Target, a putative pre-16S rRNA nuclease from Chthonomonas: MKILGLDVGEKTIGVAISDEEERWAFPVQTIVRQEGWRRDMAAIRALVASEKIGRIVVGLPLTLEGQKGVQAQKVEAFLQILRRNVRIPIEVLDERFTTLEAERVLRSLESDFRRRKEVVDANAACLILQTYLDRRQHK

Starting nanobody, numbered sequentially along its chain: EVQLVESGGGLVQTGDSLRLSCAASGSISDSFAAAWFRQAPGKQRELVARVGFDGSTYYADFAKVRFTISRDTAKQTVYLQMSSLRPEDTAVYYCAVNDFFGQYWGQGTQVTVSS

Modelled complex:
Amino acid sequence: MKILGLDVGEKTIGVAISDEEERWAFPVQTIVRQEGWRRDMAAIRALVASEKIGRIVVGLPLTLEGQKGVQAQKVEAFLQILRRNVRIPIEVLDERFTTLEAERVLRSLESDFRRRKEVVDANAACLILQTYLDRRQHK
Amino acid sequence: EVQLVESGGGLVQTGDSLRLSCAASGSISDSFAAAWFRQAPGKQRELVARVGFDGSTYYADFAKVRFTISRDTAKQTVYLQMSSLRPEDTAVYYCAVNDFFGQYWGQGTQVTVSS
Repeated sequence: MKILGLDVGEKTIGVAISDEEERWAFPVQTIVRQEGWRRDMAAIRALVASEKIGRIVVGLPLTLEGQKGVQAQKVEAFLQILRRNVRIPIEVLDERFTTLEAERVLRSLESDFRRRKEVVDANAACLILQTYLDRRQHK
Repeated sequence: EVQLVESGGGLVQTGDSLRLSCAASGSISDSFAAAWFRQAPGKQRELVARVGFDGSTYYADFAKVRFTISRDTAKQTVYLQMSSLRPEDTAVYYCAVNDFFGQYWGQGTQVTVSS
């Protein structure tokens, strides 16, 4: 079975899936969020069925101090709805490590600010999922 | 734009060794995950080996004893050392990298193992 990675934003949900061995993350698509939650949940359920997903991983954007800011609270609200709409396990990944890696890279590429910002936004779901897959082998 | 270029493929005999290399043409992040995949004619692409962001490795069952993945982060290069090659290893081998900026793929290098 495969694992689905989600990066939940205000206007979009980034989507990544694993390979069959659950070792490598592929970026798949971005869901444009709709008002309310029903169409977003239908899109996720369709992916779960068509890709034979056995687990969902959602990134939780904590501050560096480990506190829940406004974004984390919005992601938690999404998770409450998601748990009622799918029957497979849902895990949460603390995004602090991926954020720290991003900040180190952005500092080294400061002269290319516009390109740097666009790249960070484009692959967050894939980074979330790949980080999760790397960590699972230690369990 | 980052491009990955594989090299080291070719025609070899059963029992031979090959070392595949995969070099990034542009700048990638200091931390990256990398993998080798392969695809034989008429078959689905399959994972051969993966090195994670933390350096941990995974190998498919067919590769565990015979193949070694490694990377040199300073050179932005990924390697696959293949030994005791068999005709069943005949495939196009693809390198993939996940970094902070994106996912990159090479065009593939052909490995052909004759009996």

Every structure and effect here is computed, with outcomes resting on a predicted interface score, and none is confirmed by experiment.

## Variant 1: S29R/F101L

Problem: How does the starting nanobody fare with S29R in CDR1 and F101L in CDR3?

Solution: The pair underperforms in silico, so the start remains the working design. Binder Ser29 only grazes target Val105, whereas Arg29 lies near target Arg115, where like charges may repel. Leu101 keeps the backbone hydrogen bond to target Asn123 but loses the phenylalanine's packing against Val105 and Leu109. This variant cannot separate the two effects.

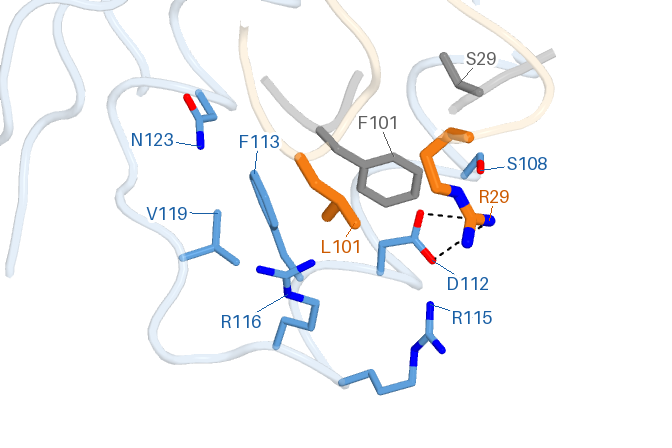
S29R/F101L near target Arg115, Val119 and Asn123, with old side chains gray, new ones orange and target residues blue. The close-ups each come from a single predicted structure, whose polar contacts are dashed; a bond that most other predictions lack is treated as absent in the text.

## Variant 2: A34P/G52F/Y58M

Problem: What follows from A34P in CDR1 with G52F/Y58M in CDR2?

Solution: The variant is far inferior by the score and is dropped. No reliable pose emerges, so its contacts are unknown. In the working design, Ala34 and Gly52 lightly brush target Trp24 and Asp134, respectively, while Tyr58 hydrogen-bonds to target Glu21 and rests against Arg23. Proline may distort the backbone, phenylalanine may not fit, and methionine lacks tyrosine's hydroxyl.

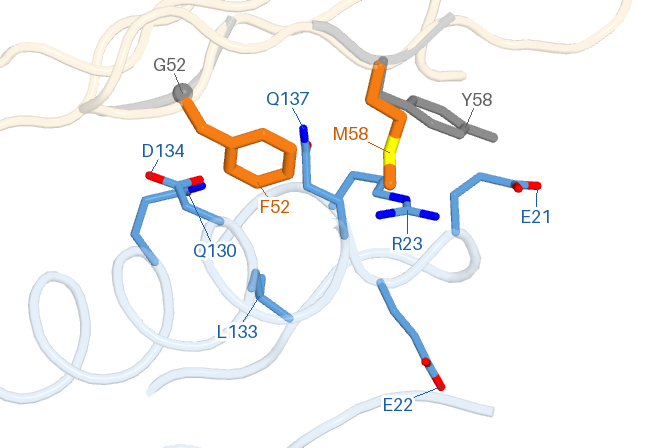
Y58M and G52F laid onto the earlier design's pose, near target Glu21, Arg23 and Asp134.

## Variant 3: R50S

Problem: What does R50S do in CDR2?

Solution: The score is about level, and Arg50 stays. This arginine forms a salt bridge with target Asp134, packs against Trp24 and hydrogen-bonds to the backbone of Arg23, while sitting near that residue's positive charge. Serine gives up nearly all of this. Relief of the repulsion, plus a new salt bridge between binder Asp30 and target Arg104, may offset the loss.

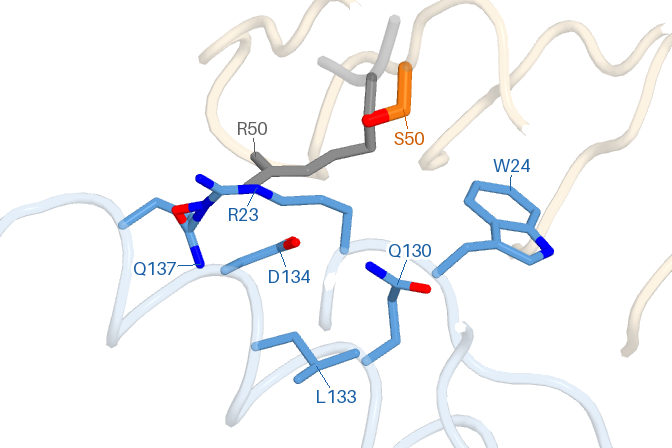
R50S beside target Arg23, Trp24 and Asp134.

## Variant 4: T57I

Problem: How does T57I in CDR2 compare?

Solution: It is expected to help and joins the working design. Binder Thr57 hardly reaches target Gln137, but Ile57 makes a backbone hydrogen bond to it. Since the bond uses the main chain, isoleucine probably acts indirectly, by settling this stretch against the target helix.

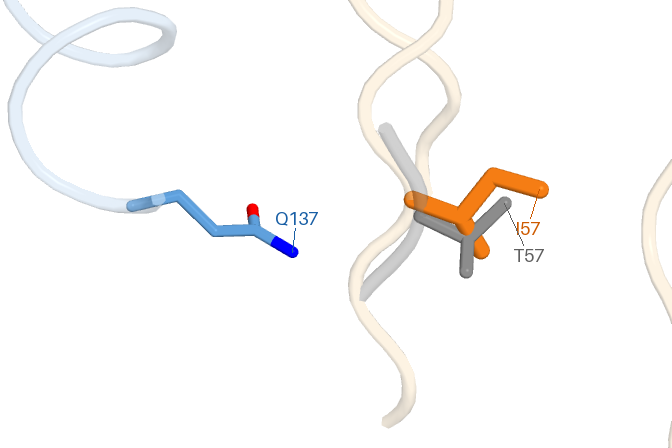
T57I next to target Gln137.

## Variant 5: S56E/F100W

Problem: What comes of S56E in CDR2 together with F100W in CDR3?

Solution: The combination is expected to hurt and is set aside. Binder residue 56 moves from packing against target His138 to packing and hydrogen bonding with Gln137, and Ile57 loses its own bond there. Binder Phe100 touches target Glu101, Ala102, Val105 and Leu127, while Trp100 keeps only Glu101 and Leu127. The larger ring may fit this patch poorly, though either change could be responsible.

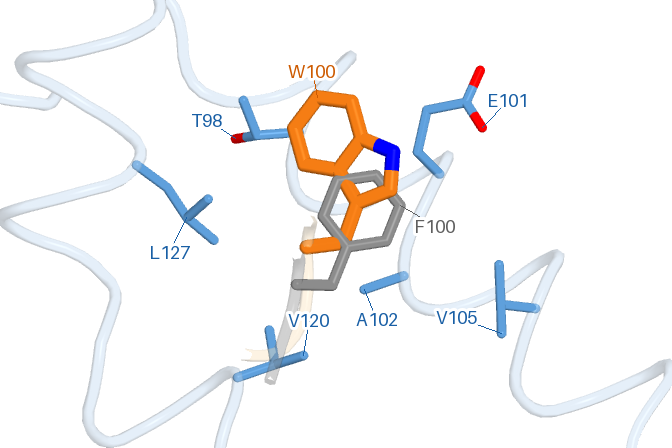
F100W among target Glu101, Ala102, Val105 and Leu127.

## Variant 6: R50H

Problem: What happens with R50H in CDR2?

Solution: It underperforms badly in silico, and Arg50 is retained. His50 still packs against target Trp24 and hydrogen-bonds to Gln130, Asp134 and Gln137. The salt bridge and the bond to target Arg23's backbone vanish, as does binder Ile57's bond to Gln137. Serine gives up the salt bridge without penalty, so a likelier explanation is that the rigid ring displaces its surroundings.

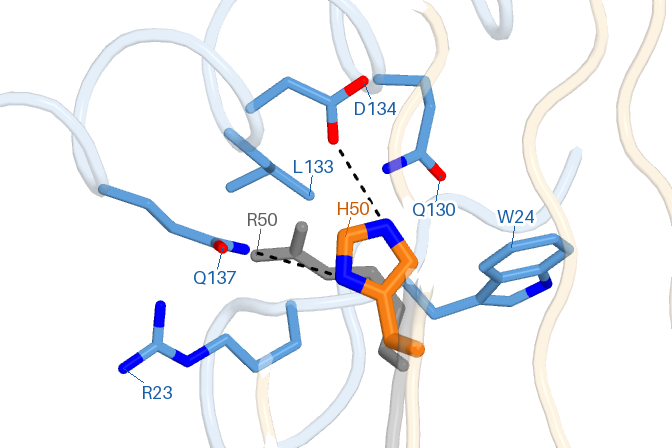
R50H among target Trp24, Gln130, Asp134 and Gln137.

## Variant 7: N98R/F101V

Problem: How does CDR3 respond to N98R/F101V?

Solution: The variant is far inferior by the score and is discarded. Its placement is too uncertain to assign contacts. Binder Asn98 ordinarily packs against target Trp24 and hydrogen-bonds to Gln130 and the Ala25 backbone, a setting where a long arginine may not fit. Valine also offers less reach than binder Phe101, which covers target Val105, Leu109 and Val119.

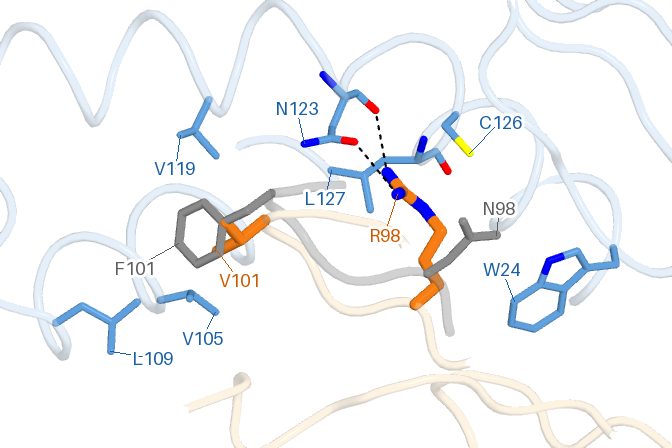
N98R/F101V with target Trp24, Val105, Leu109 and Val119.

## Variant 8: F101L

Problem: What does F101L do by itself in CDR3?

Solution: It makes little difference in silico, so Phe101 stays. Leucine keeps target Val105 and trades Leu109 and Val119 for Leu106, apparently an adequate hydrophobic substitute. Elsewhere, binder Asn98 loses its hydrogen bonds while binder Asp30 gains a salt bridge to target Arg104. This points toward S29R as the liability in variant 1, although that variant lacks T57I.

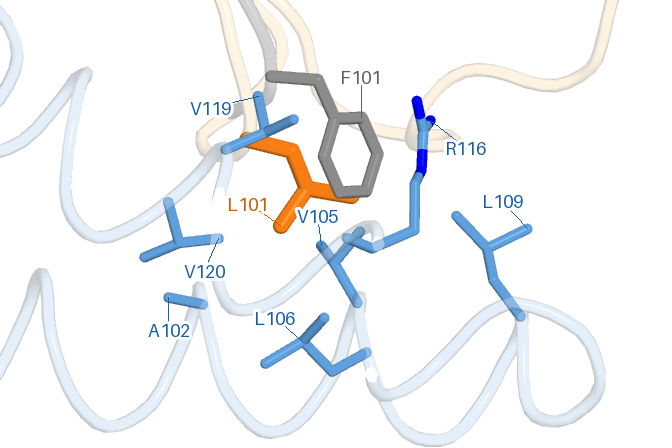
F101L near target Val105, Leu106, Leu109 and Val119.

## Variant 9: I57N/F100S/Q103E

Problem: What is the effect of I57N in CDR2 with F100S/Q103E in CDR3?

Solution: The trio is expected to hurt and is not kept. Asn57 loses the bond to target Gln137, and Ser100 abandons the patch around target Val105 and Leu127 for Glu103. On the binder, Glu103 gains a hydrogen bond to target Trp24 but lacks glutamine's bond to the Ala25 backbone. Glutamate cannot donate to a backbone carbonyl, which may add to the other losses.

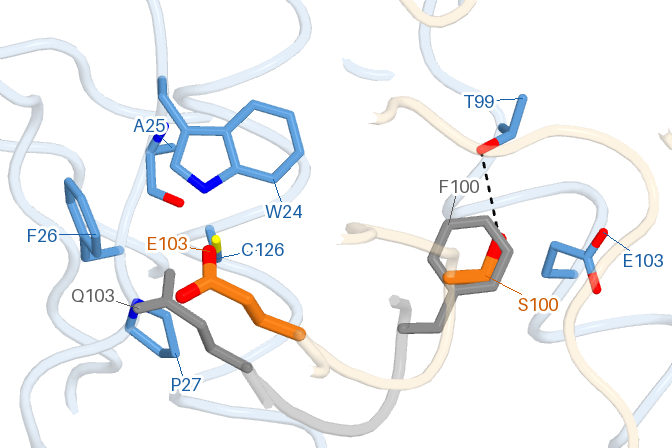
Q103E and F100S near target Trp24, Ala25, Pro27 and Glu103.

## Variant 10: F100V/F101Y/G102T

Problem: How do the adjacent CDR3 changes F100V/F101Y/G102T fare?

Solution: Together they outperform the working design in silico, and all are adopted. Val100 keeps target Leu127 and meets Glu103, losing its other contacts. Tyr101 leaves the hydrophobic patch to lie against target Arg107, with a backbone hydrogen bond to Asn123. Thr102 also bonds to Asn123, which glycine merely skims. Polar anchoring may compensate for reduced packing, but no single change can be credited.

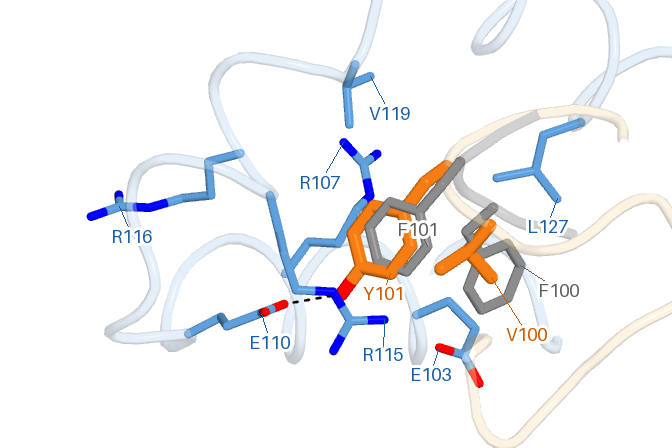
F100V and F101Y near target Glu103, Arg107 and Leu127.

## Variant 11: I28T/F53S/T102G

Problem: What results from I28T/F53S/T102G, one change in each CDR?

Solution: The score is much inferior, and the working design stands. Binder residue 28 has no lasting target contact in either form. Ser53 hydrogen-bonds to target Asp134 but gives up the ring's packing against Leu127 and Gln130. Gly102 loses the bond to target Asn123, and binder Ile57 loses its bond to Gln137. Uncovering target Leu127 is a plausible cost, though it is not isolated.

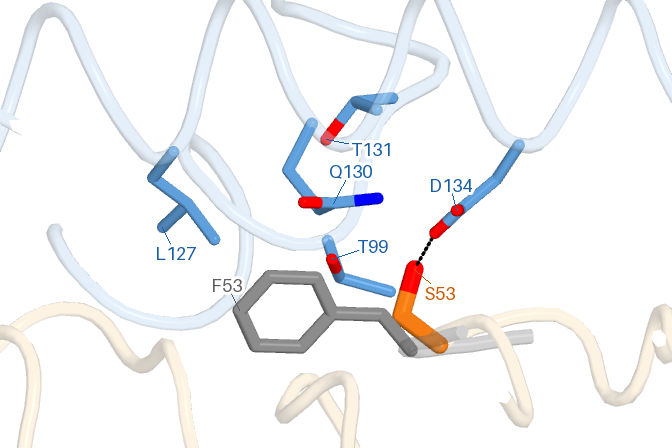
F53S facing target Leu127, Gln130 and Asp134.

## Variant 12: D30G/T102G

Problem: What about D30G in CDR1 paired with T102G in CDR3?

Solution: This variant is superior by the score and becomes the working design. Binder Asp30 has no steady partner, whereas Gly30 bonds through its backbone to target Glu101. Binder Ser31 now hydrogen-bonds to that glutamate too, and Val100 picks up target Val105. Removing a negative charge and freeing the backbone may let CDR1 approach. Gly102 forfeits the bond to target Asn123, which therefore seems dispensable here.

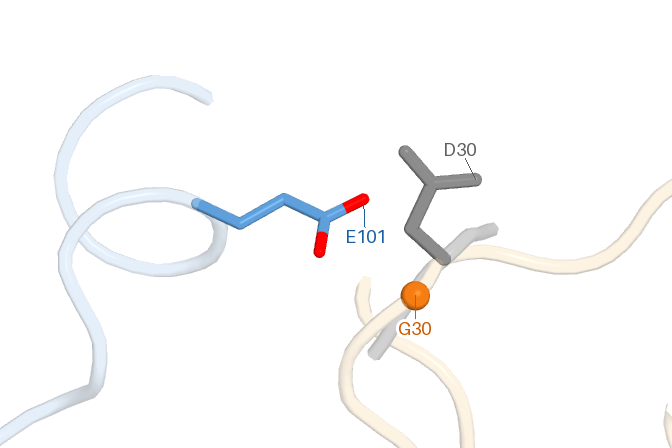
D30G beside target Glu101.

## Variant 13: G30S

Problem: How does G30S in CDR1 compare?

Solution: It underperforms in silico, so Gly30 is kept. Ser30 makes no lasting contact, and binder Ser31 loses both its bonds to target Glu101 and its packing against Thr99. Serine is uncharged yet fares no better than aspartate at making these contacts, suggesting that glycine's flexibility or tiny size is what matters.

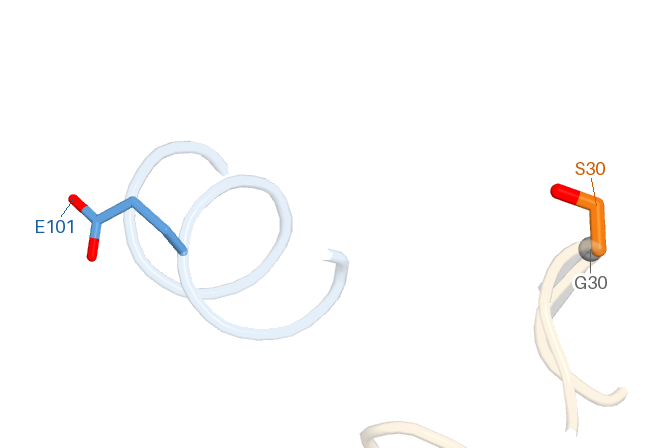
G30S beside target Glu101.

## Variant 14: A34T/G52Y

Problem: What follows from A34T in CDR1 and G52Y in CDR2?

Solution: The pair is expected to hurt greatly and is dropped. The model finds no dependable binding pose. As in variant 2, larger residues replace binder Ala34 and Gly52, which only skirt target Trp24 and Asp134. These small residues may preserve the binder's shape or leave needed clearance, but neither is tested alone.

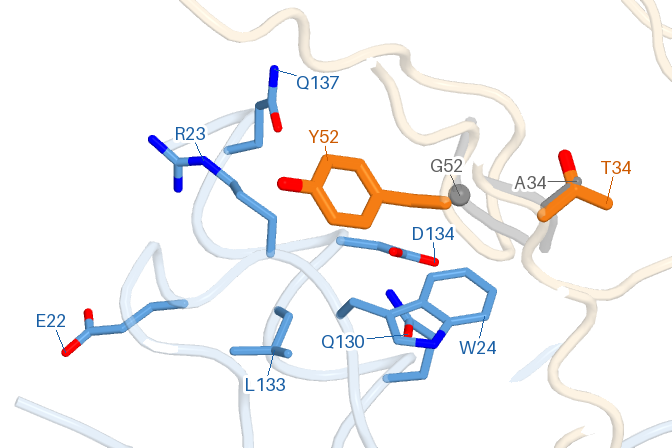
G52Y and A34T laid onto the earlier design's pose, near target Arg23, Trp24 and Asp134.

## Variant 15: F53L/G102L

Problem: How does the design take F53L in CDR2 with G102L in CDR3?

Solution: It underperforms by a wide margin in silico, and neither change is kept. Leu53 preserves the packing against target Leu127 and Gln130 and the backbone bond to Asp134, while Leu102 adds contact with target Val119. These local contacts do not explain the drop. The cause may lie elsewhere, since binder Gly30 and Ser31 lose their backbone bonds to target Glu101.

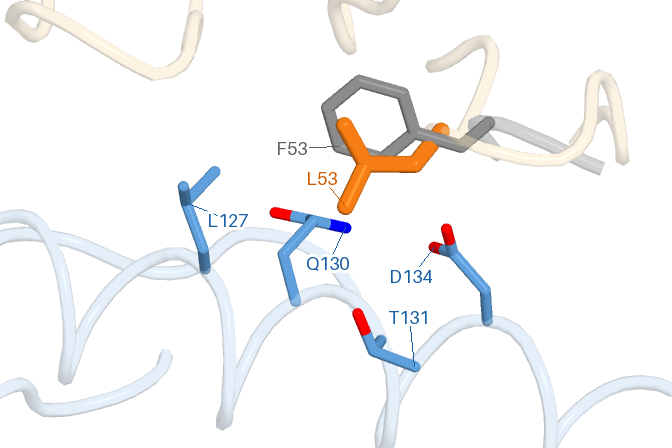
F53L against target Leu127, Gln130 and Asp134.

## Variant 16: S56Q/Q103F

Problem: What do S56Q in CDR2 and Q103F in CDR3 bring?

Solution: The variant is far inferior by the score and is set aside. Gln56 adds a hydrogen bond to target His138. Phe103 spreads over target Trp24, Phe26 and Pro27 but cannot reproduce glutamine's bond to the Ala25 backbone. CDR1 also loses its bonds to target Glu101. The added contacts may come at the price of shifting the binder.

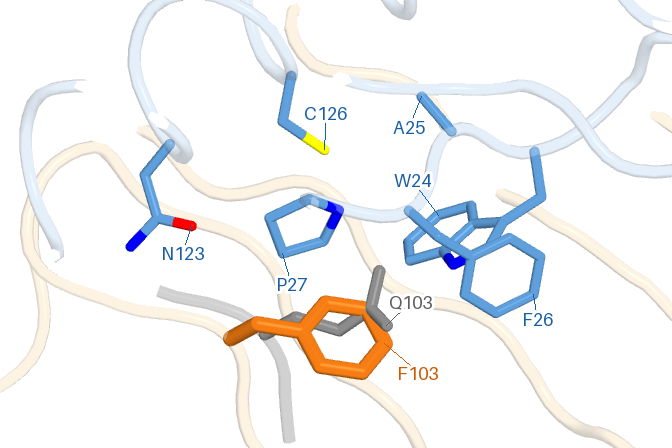
Q103F near target Trp24, Ala25, Phe26 and Pro27.

## Variant 17: D54E/Y101F

Problem: What is the effect of D54E in CDR2 with Y101F in CDR3?

Solution: The pair is expected to hurt, leaving the working design unchanged. Glu54 escapes target Asp134's like charge and forms a salt bridge with Arg135, but drops the hydrogen bond to His138. Phe101 keeps the backbone bond to target Asn123 while shifting from Val105 to Arg107. Again CDR1 loses its bonds to target Glu101, which may outweigh the new salt bridge.

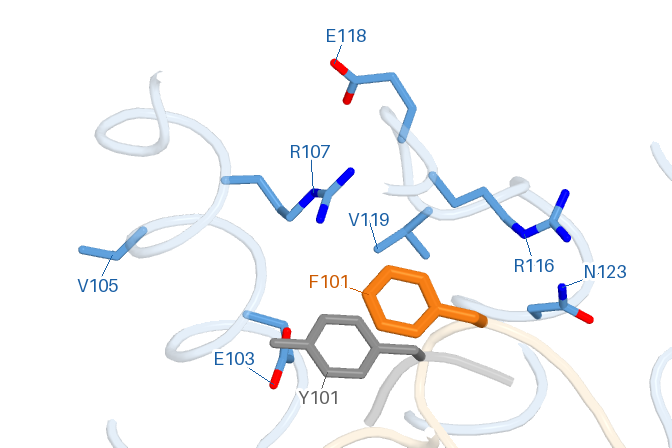
Y101F near target Val105, Arg107 and Asn123.

## Variant 18: S31R/N98S/Y101I

Problem: How does S31R in CDR1 fare alongside N98S/Y101I in CDR3?

Solution: This variant is inferior by the score and is not adopted. Despite its opposite charge, Arg31 scarcely meets target Glu101, and serine's bonds to Thr99 and Glu101 disappear. Ser98 still touches target Trp24 but no longer bonds to Ala25 or Gln130. Ile101 keeps target Val105 without the backbone bond to Asn123. Each change sheds hydrogen bonds, so the cost may be shared.

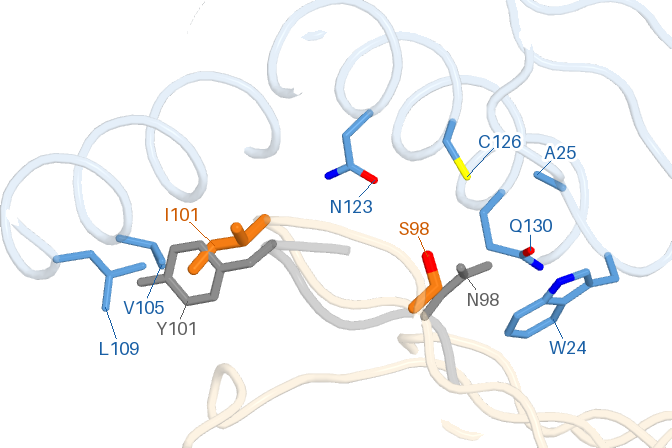
Y101I and N98S near target Trp24, Ala25, Val105 and Gln130.

## The final design

The best design overall is variant 12, which carries D30G/T57I/F100V/F101Y relative to the start. It is far superior to the start by the score, and its interface is predicted with confidence.

Final sequence: EVQLVESGGGLVQTGDSLRLSCAASGSISGSFAAAWFRQAPGKQRELVARVGFDGSIYYADFAKVRFTISRDTAKQTVYLQMSSLRPEDTAVYYCAVNDVYGQYWGQGTQVTVSS

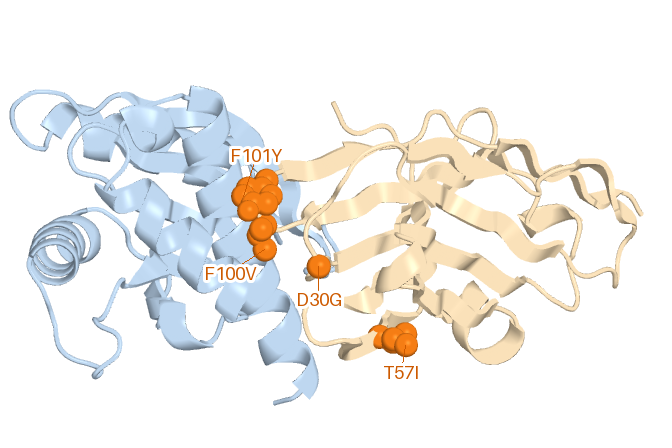
The whole final complex, with the target pale blue, the binder pale orange and side chains that differ from the start as orange spheres.

## What the predictions favor

The modelled interface centers on target Trp24, surrounded by binder Ala33, Ala35, Phe37, Arg50, Ala96 and Asn98, while framework Phe37 and Trp105 cover target Phe26. The predictions favor keeping this packing, along with the amides of binder Asn98 and Gln103, which bond to the target's Ala25 backbone.

Along the target helix from Leu127 to His138, the favored CDR2 has an aromatic Phe53 for packing, Asp54 and Ser56 beside target His138, and Ile57 presenting its backbone to target Gln137. Binder position 50 accepts arginine or serine, but histidine is strongly disfavored.

Around target Glu101, the predictions favor binder Gly30 followed by a small hydrogen-bonding Ser31, and every later variant that loses their bonds underperforms. In CDR3, compact Val100 and aromatic Tyr101 are favored as a pair, covering target Val105 and Leu127 and bonding to Asn123.

The predictions caution against enlarging binder Ala34 and Gly52, placing arginine at binder positions 29, 31 or 98, and putting bulky groups at 102 or 103, although all of these are tried only in combination. An added contact is not expected to help if it displaces the hydrogen bonds already in place.